Shaping a minibinder for ribosome-binding factor A

A leucine stands out at the binding site on ribosome-binding factor A, where a loop ending in glycine runs into a strand. This part of the target offers a partner hydrophobic surface right beside backbone groups that can form hydrogen bonds.

Target sequence: MSIRAQQVGSEIHEAVQMALSRGDLHDPRIRGLITVTGVTVTDDLAEAQVSVSVLPAVHAELTMHGLRSAAPLLRREVTRRVRMRTVPRLTFRLDDSLKKQAAVAAAIREAVGDAPADAAAPSADVQDHPGGDESS

Starting binder sequence: PPPLTDDQELVLPHLTEMAKSFKGPESLDGIGKAAFERLKAQGVDLGVTEEEFVRLRRLAIRMAQ

Here is the predicted structure of the unmutated complex.
Amino acid sequence: MSIRAQQVGSEIHEAVQMALSRGDLHDPRIRGLITVTGVTVTDDLAEAQVSVSVLPAVHAELTMHGLRSAAPLLRREVTRRVRMRTVPRLTFRLDDSLKKQAAVAAAIREAVGDAPADAAAPSADVQDHPGGDESS
Amino acid sequence: PPPLTDDQELVLPHLTEMAKSFKGPESLDGIGKAAFERLKAQGVDLGVTEEEFVRLRRLAIRMAQ
Repeated sequence: MSIRAQQVGSEIHEAVQMALSRGDLHDPRIRGLITVTGVTVTDDLAEAQVSVSVLPAVHAELTMHGLRSAAPLLRREVTRRVRMRTVPRLTFRLDDSLKKQAAVAAAIREAVGDAPADAAAPSADVQDHPGGDESS
Repeated sequence: PPPLTDDQELVLPHLTEMAKSFKGPESLDGIGKAAFERLKAQGVDLGVTEEEFVRLRRLAIRMAQ
């Protein structure tokens, strides 16, 4: 991967995030907190794949349709913000990594917290019974 | 300080990733405020208040350093 493609990707990342946060994207399908998690630009600088996360997740699929429909408009907004002769065509992919991070944090909190949740599942009572009857 | 709620735990990584994206003089506070105003206008509820969102954004900026 070329250094030029990486530099272009970094500039597109910032410009797209700015446009999504402040832009006049009026497509009602674009909803929620949209975070650009990565941009990968081809070495010929023709295409840029923009990975995004959407919160709440229920809006993700419809938002992706809206973003793909708005891609030419977003490309024009990026062109206004970055100093390039040619801005790559934008494609969008959904990224679930931030959702997975939150799910892991919640699971850790439940496992560590004050929950009697070692017994939360119906089968957890097995631990309580063996201690009482088996050792004596 | 009180632990983060489940909703705040969902929001914080998004704000942290946004904070990592910006390297210019543009205020990260301005971007976060604009994002919250868009969500409010859309009727999207993240389960956090505006004050909580601002606090999470400031935390996210520190974590991104």

That leucine is target L33. The 65-residue binder lays its first helix across target L33, T35, L55 and L98, while its second helix and the following loop reach from target M18 to G32 and P56. All structures and outcomes here are computed, and none has been measured in a laboratory. Each mutant is made from and compared with the reference, the best design so far. Residues belong to the binder unless marked as the target's.

What does L39M do in the second helix?

Result: Affinity is expected to stay about the same, so the starting design remains the reference. Methionine rests against target G32 and L33 just as leucine does, suggesting that this spot accepts another hydrophobic side chain of similar size.

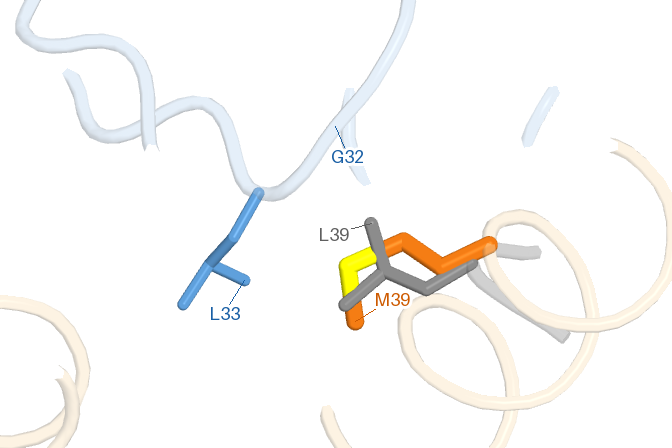
L39M beside target G32 and L33, with the old side chain gray, the new one orange and target residues blue. The close-ups each come from a single predicted structure, whose polar contacts are dashed; the text counts only contacts that most of the models share.

What about two lysines in that helix, A34K and Q42K?

Result: The pair is expected to reduce affinity greatly. Q42 hydrogen bonds to the backbone of target I30 and G32 and lies against target R31. Lysine loses the G32 bond and that packing, K34 gives up alanine's faint contact with target S21 and R22, and the binder shifts. An amide both donates and accepts hydrogen bonds, so glutamine may suit this loop better, though either mutation could be responsible.

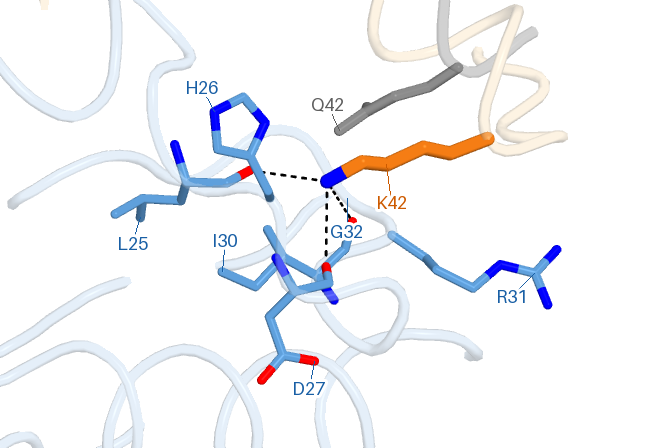
Q42K with nearby target residues, including I30, R31 and G32.

How does a mutant with L15Y, E26S, A34G and L46I fare?

Result: It is expected to reduce affinity. In the loop after the second helix, L46 touches target L33, L55 and P56, whereas isoleucine reaches only the proline. The other three positions make little or no contact, so this loss is a plausible cause, although glycine may also loosen the second helix.

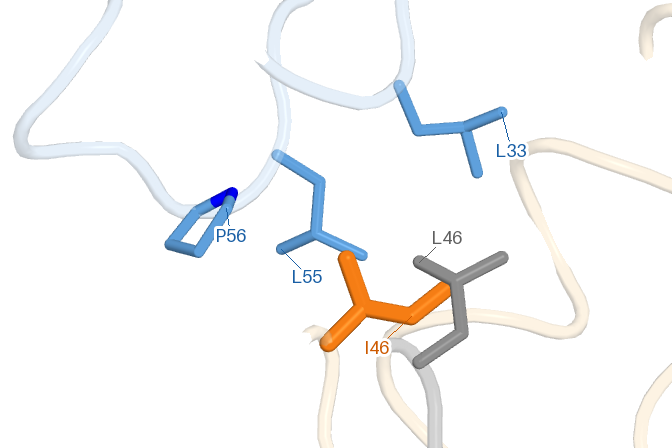
L46I with target L33, L55 and P56.

And what happens with L46F alone?

Result: This too is expected to reduce affinity. Phenylalanine keeps target P56 but loses target L33 and L55, and a new hydrogen bond from H14 to target S53 does not compensate. Leucine's shape appears to matter beyond its hydrophobicity.

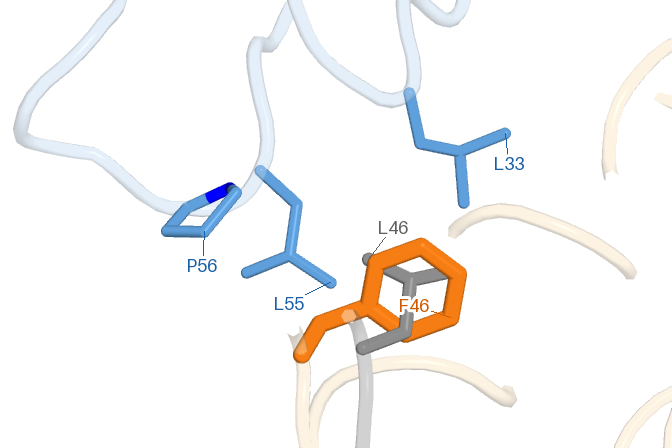
L46F with target L33, L55 and P56.

What follows from L4P near the amino terminus, together with E17A in the first helix?

Result: The mutations are expected to enhance affinity, and both enter the reference. Position 4 has no lasting contact before or after. E17 lies against target T35, while alanine meets target L98. D7 gains target L55 and P56, and L10 gains target K99, although the salt bridges from D6 and E9 to target R109 disappear. Removing a charge near hydrophobic surface may help, but the two mutations' effects cannot be separated.

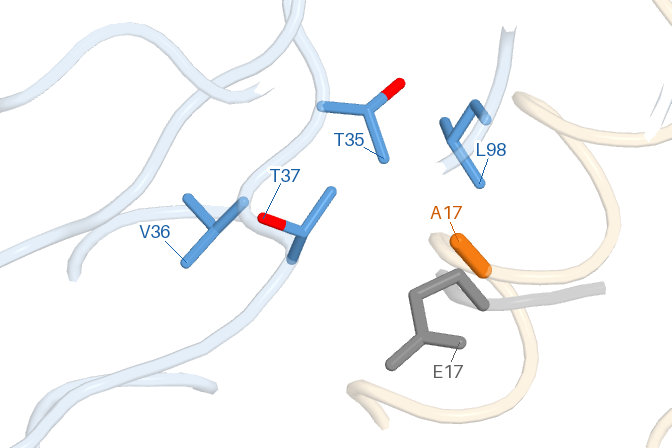
E17A among target T35, V36, T37 and L98.

Where do I31A in the second helix and L46S in the loop lead?

Result: They are expected to reduce affinity sharply. In the reference, I31 sits against target M18, S21 and R22, and L46 against target L33, L55 and P56. The mutant cannot be placed reliably on the target, so its contacts are unknown. Trimming two hydrophobic side chains probably removes support at two separate patches.

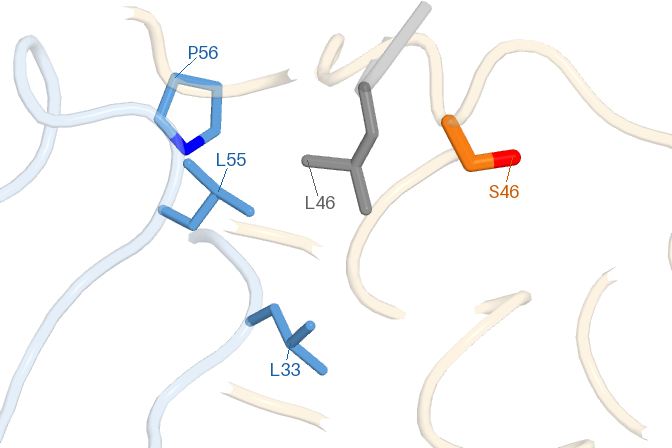
L46S laid onto the reference pose, beside target L33, L55 and P56.

What does one added hydroxyl, F53Y, do in the third helix?

Result: It is expected to enhance affinity, and Y53 joins the reference. Phenylalanine makes no consistent contact, and tyrosine only grazes target L33. So faint a contact does not explain the gain.

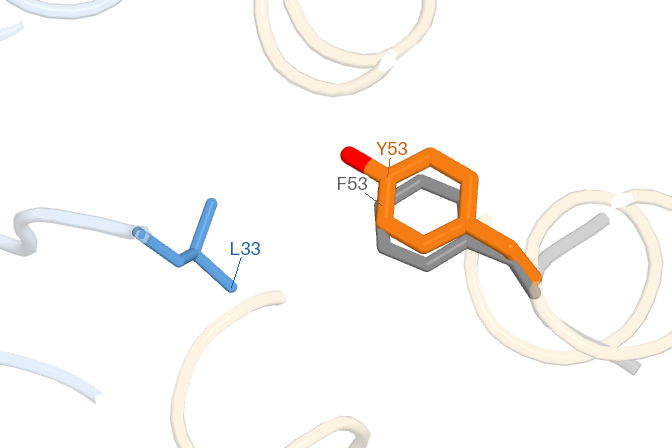
F53Y near target L33.

Suppose the second helix and its following loop take R38M, L39F, Q42D and V44I. What then?

Result: A large reduction in affinity is expected. D42 loses all of glutamine's hydrogen bonds to target I30, R31 and G32, and M38 loses arginine's light contacts. F39 still meets target G32 and L33, while I44 keeps target G32, P56 and H59 and adds target R31. Aspartate, shorter and lacking an amide to donate hydrogen bonds, is the leading suspect, though it is not tested alone.

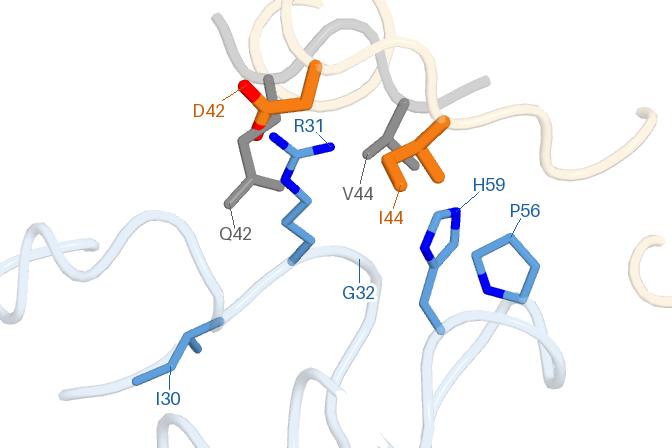
V44I and Q42D with target I30, R31, G32, P56 and H59.

How do L10F and A17S in the first helix combine with R38Q and L39V in the second?

Result: Together they are expected to reduce affinity greatly. F10 keeps target L55, K99 and A102, V39 keeps target G32 and L33, and Q38 gains a hydrogen bond to the backbone of target G23. S17, however, leaves target L98 and merely skims target T35 to T37. Elsewhere, S21, K23 and V44 lose contacts with target Q17, E14 and G32, respectively. These scattered losses may add up, but no single mutation can be blamed.

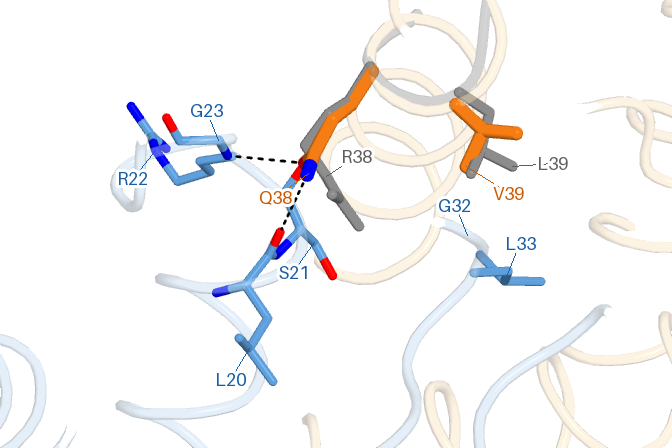
R38Q and L39V near target G23, G32 and L33, with the reference laid onto the mutant's pose.

What about changing two neighbours in the first helix, with A17I and M18N?

Result: Predicted affinity falls steeply. A17 ordinarily touches target L98, and M18 touches target Q17 and L33, but no dependable binding arrangement emerges for the mutant. Isoleucine may crowd the interface, or the short, polar asparagine may fail to replace methionine's packing.

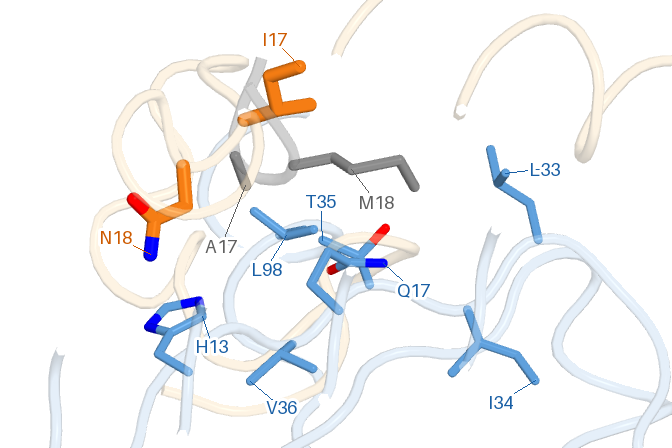
A17I and M18N laid onto the reference pose, near target Q17, L33, T35 and L98.

What is the effect of pairing L39I with L46Y?

Result: The pair is expected to reduce affinity by a wide margin. I39 retains target G32 and L33, but Y46 loses target L33 and L55 and keeps only target P56. Isoleucine and phenylalanine show the same loss at position 46, which points there without clearing L39I.

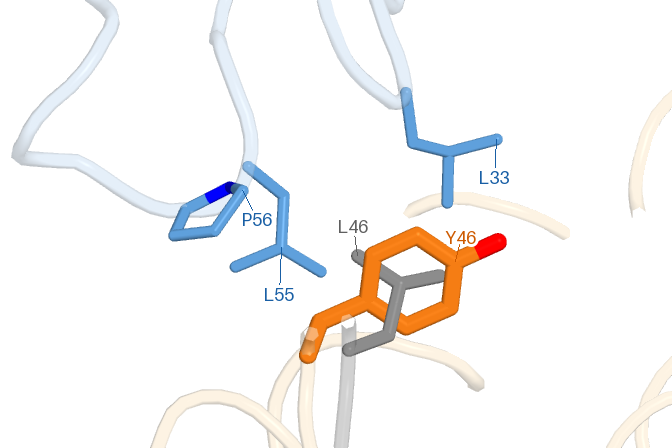
L46Y with target L33, L55 and P56.

How does the first helix respond to P13V?

Result: The mutation is expected to enhance affinity and is carried into the reference. Proline only brushes target L98 and A102, while valine settles against both and against target Q101. Its branched side chain seems to fit this target helix, and restoring a backbone NH may steady the binder's own. The gain comes even though D7 loses target L55 and P56 and H14 loses target L33.

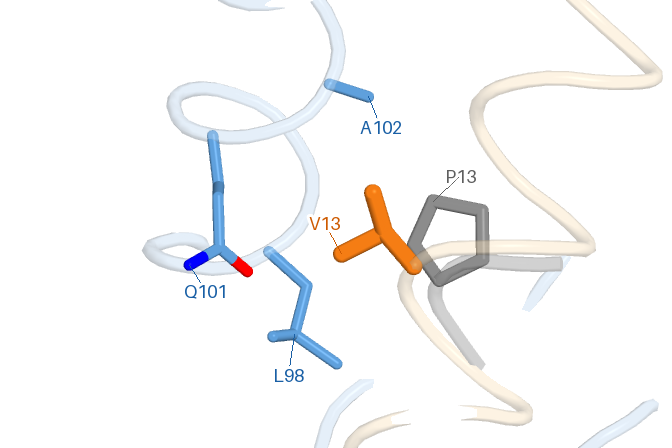
P13V with target L98, Q101 and A102.

What if Y53F now takes the hydroxyl away again?

Result: This is expected to reduce affinity, so tyrosine stays. Neither residue holds a contact with the target here. Both directions of the swap favor tyrosine, perhaps through an effect on the binder's own fold, but the interface contacts offer no explanation.

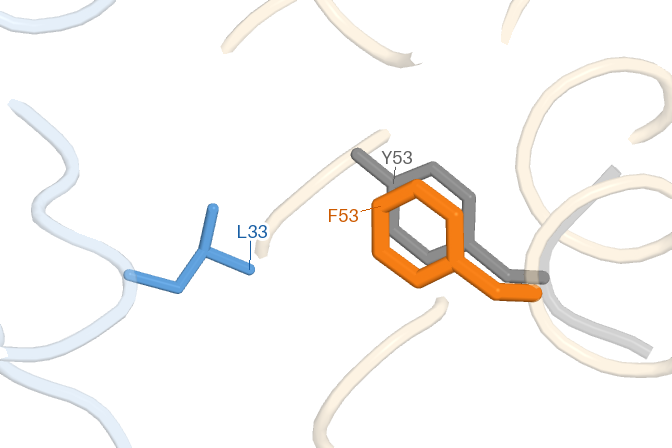
Y53F near target L33.

What comes of M18W and A34L in the helices, with V44S and D45A in the loop?

Result: Affinity is expected to be much reduced. S44 loses valine's contacts with target R31, G32, P56 and H59. W18 keeps target Q17 but trades target L33 for T35, and positions 34 and 45 lose their glancing contacts. The binder moves, drawing V13 off target Q101 and A102 and breaking a salt bridge from E9 to target R109 that the reference has regained. Lost loop packing and tryptophan's bulk are both plausible causes.

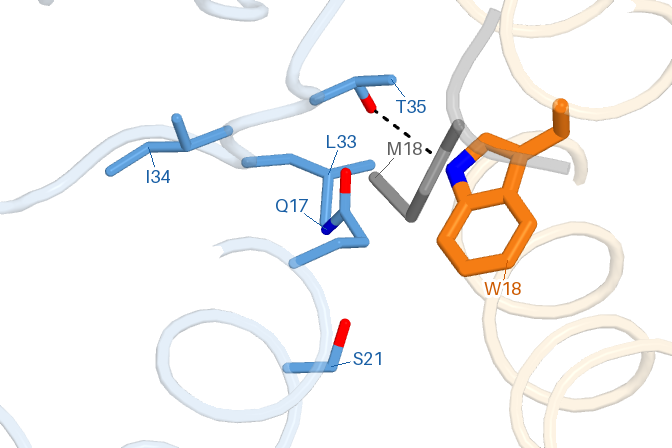
M18W among target Q17, S21, L33, I34 and T35.

What does P1Q do at the tip of the chain?

Result: Expected affinity is essentially unchanged, and the reference keeps proline. Neither side chain has a lasting contact with the target, which fits the lack of effect.

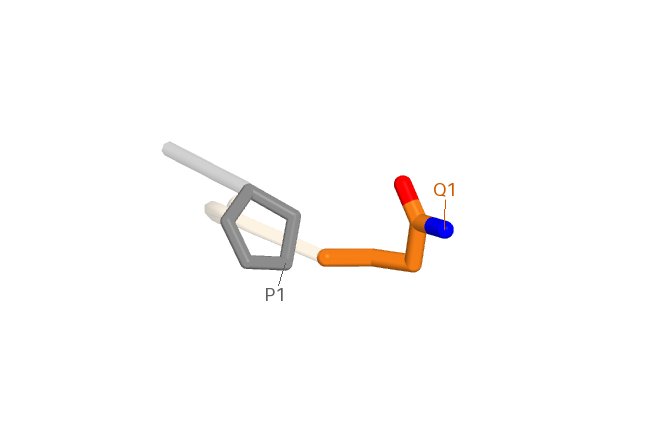
P1Q with the reference laid onto the mutant's pose and no target residue near enough to draw.

And what about one added methyl group, S21T, in the first helix?

Result: It is expected to reduce affinity. Serine rests against target H13. Threonine keeps that contact, adds a hydrogen bond to it and touches target E14, while M18 gains target T35. But the backbone of K23 loses its hydrogen bond to target E14. The branched side chain may disturb the end of the helix, a reminder that added contacts need not improve a prediction.

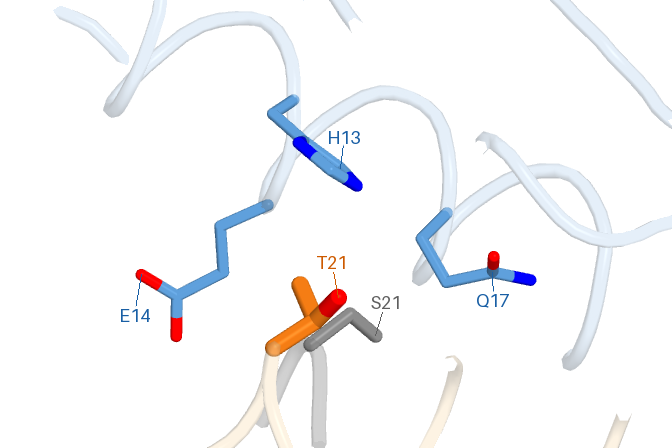
S21T with target H13, E14 and Q17.

How do G24H in a loop, L39V in the second helix, and L59E and M63L in the third work out?

Result: The set is expected to enhance affinity, and this mutant becomes the reference. V39 keeps leucine's contacts with target G32 and L33, and the other three positions stay off the interface. A35 gains a backbone-to-backbone hydrogen bond with target S21, while H14, M18 and V44 lose packing against target S53, L33 and G32, respectively. A smaller residue at 39 might let the helix sit closer, but L39V also appears in an earlier, much poorer mutant, so the credit stays with the set.

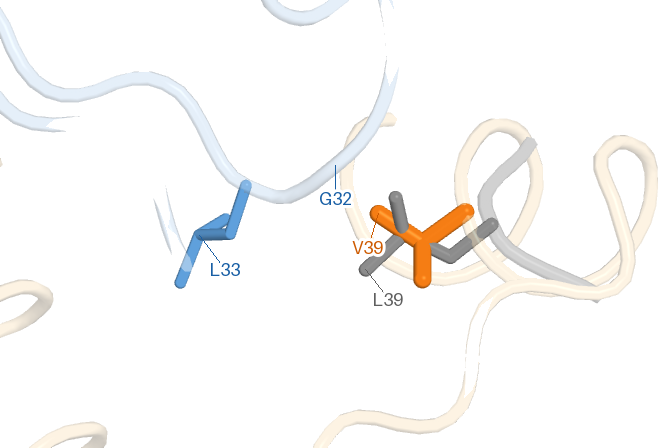
L39V beside target G32 and L33.

This reference is the best design overall, with predicted affinity far above that of the start. It carries L4P, P13V, E17A, G24H, L39V, F53Y, L59E and M63L.

Final binder sequence: PPPPTDDQELVLVHLTAMAKSFKHPESLDGIGKAAFERVKAQGVDLGVTEEEYVRLRREAIRLAQ

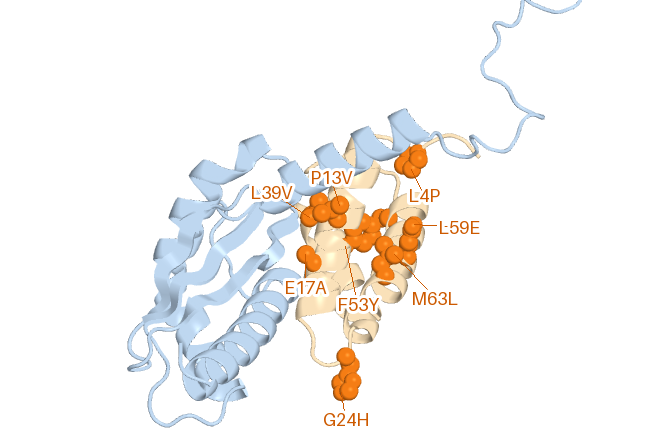
The final complex, with the target pale blue, the binder pale orange and side chains that differ from the start as orange spheres.

What, then, does this target want from a binder? Along the first helix, the predictions favor compact nonpolar side chains, L10, V13 and A17, facing target L98 to A102. H14 lies among target T35, L55 and L98 and hydrogen bonds to target S53, and E9 pairs with target R109. Hydrophobic M18, F22 and I31 cover the target helix around its Q17 and M18, with serine preferred to threonine at position 21.

Around target L33, the predictions favor glutamine at 42 for hydrogen bonds to the target's loop backbone, a hydrophobic residue such as valine at 44, and leucine at 46 to reach both target L33 and L55. Position 39 can take leucine, methionine or, in suitable company, valine, and tyrosine is preferred at 53 despite making little contact.

They disfavor aromatic or beta-branched replacements at 46. Less certainly, because these mutations come in groups, they also argue against a charge at 42 and against small or polar side chains at 18, 31, 44 and 46.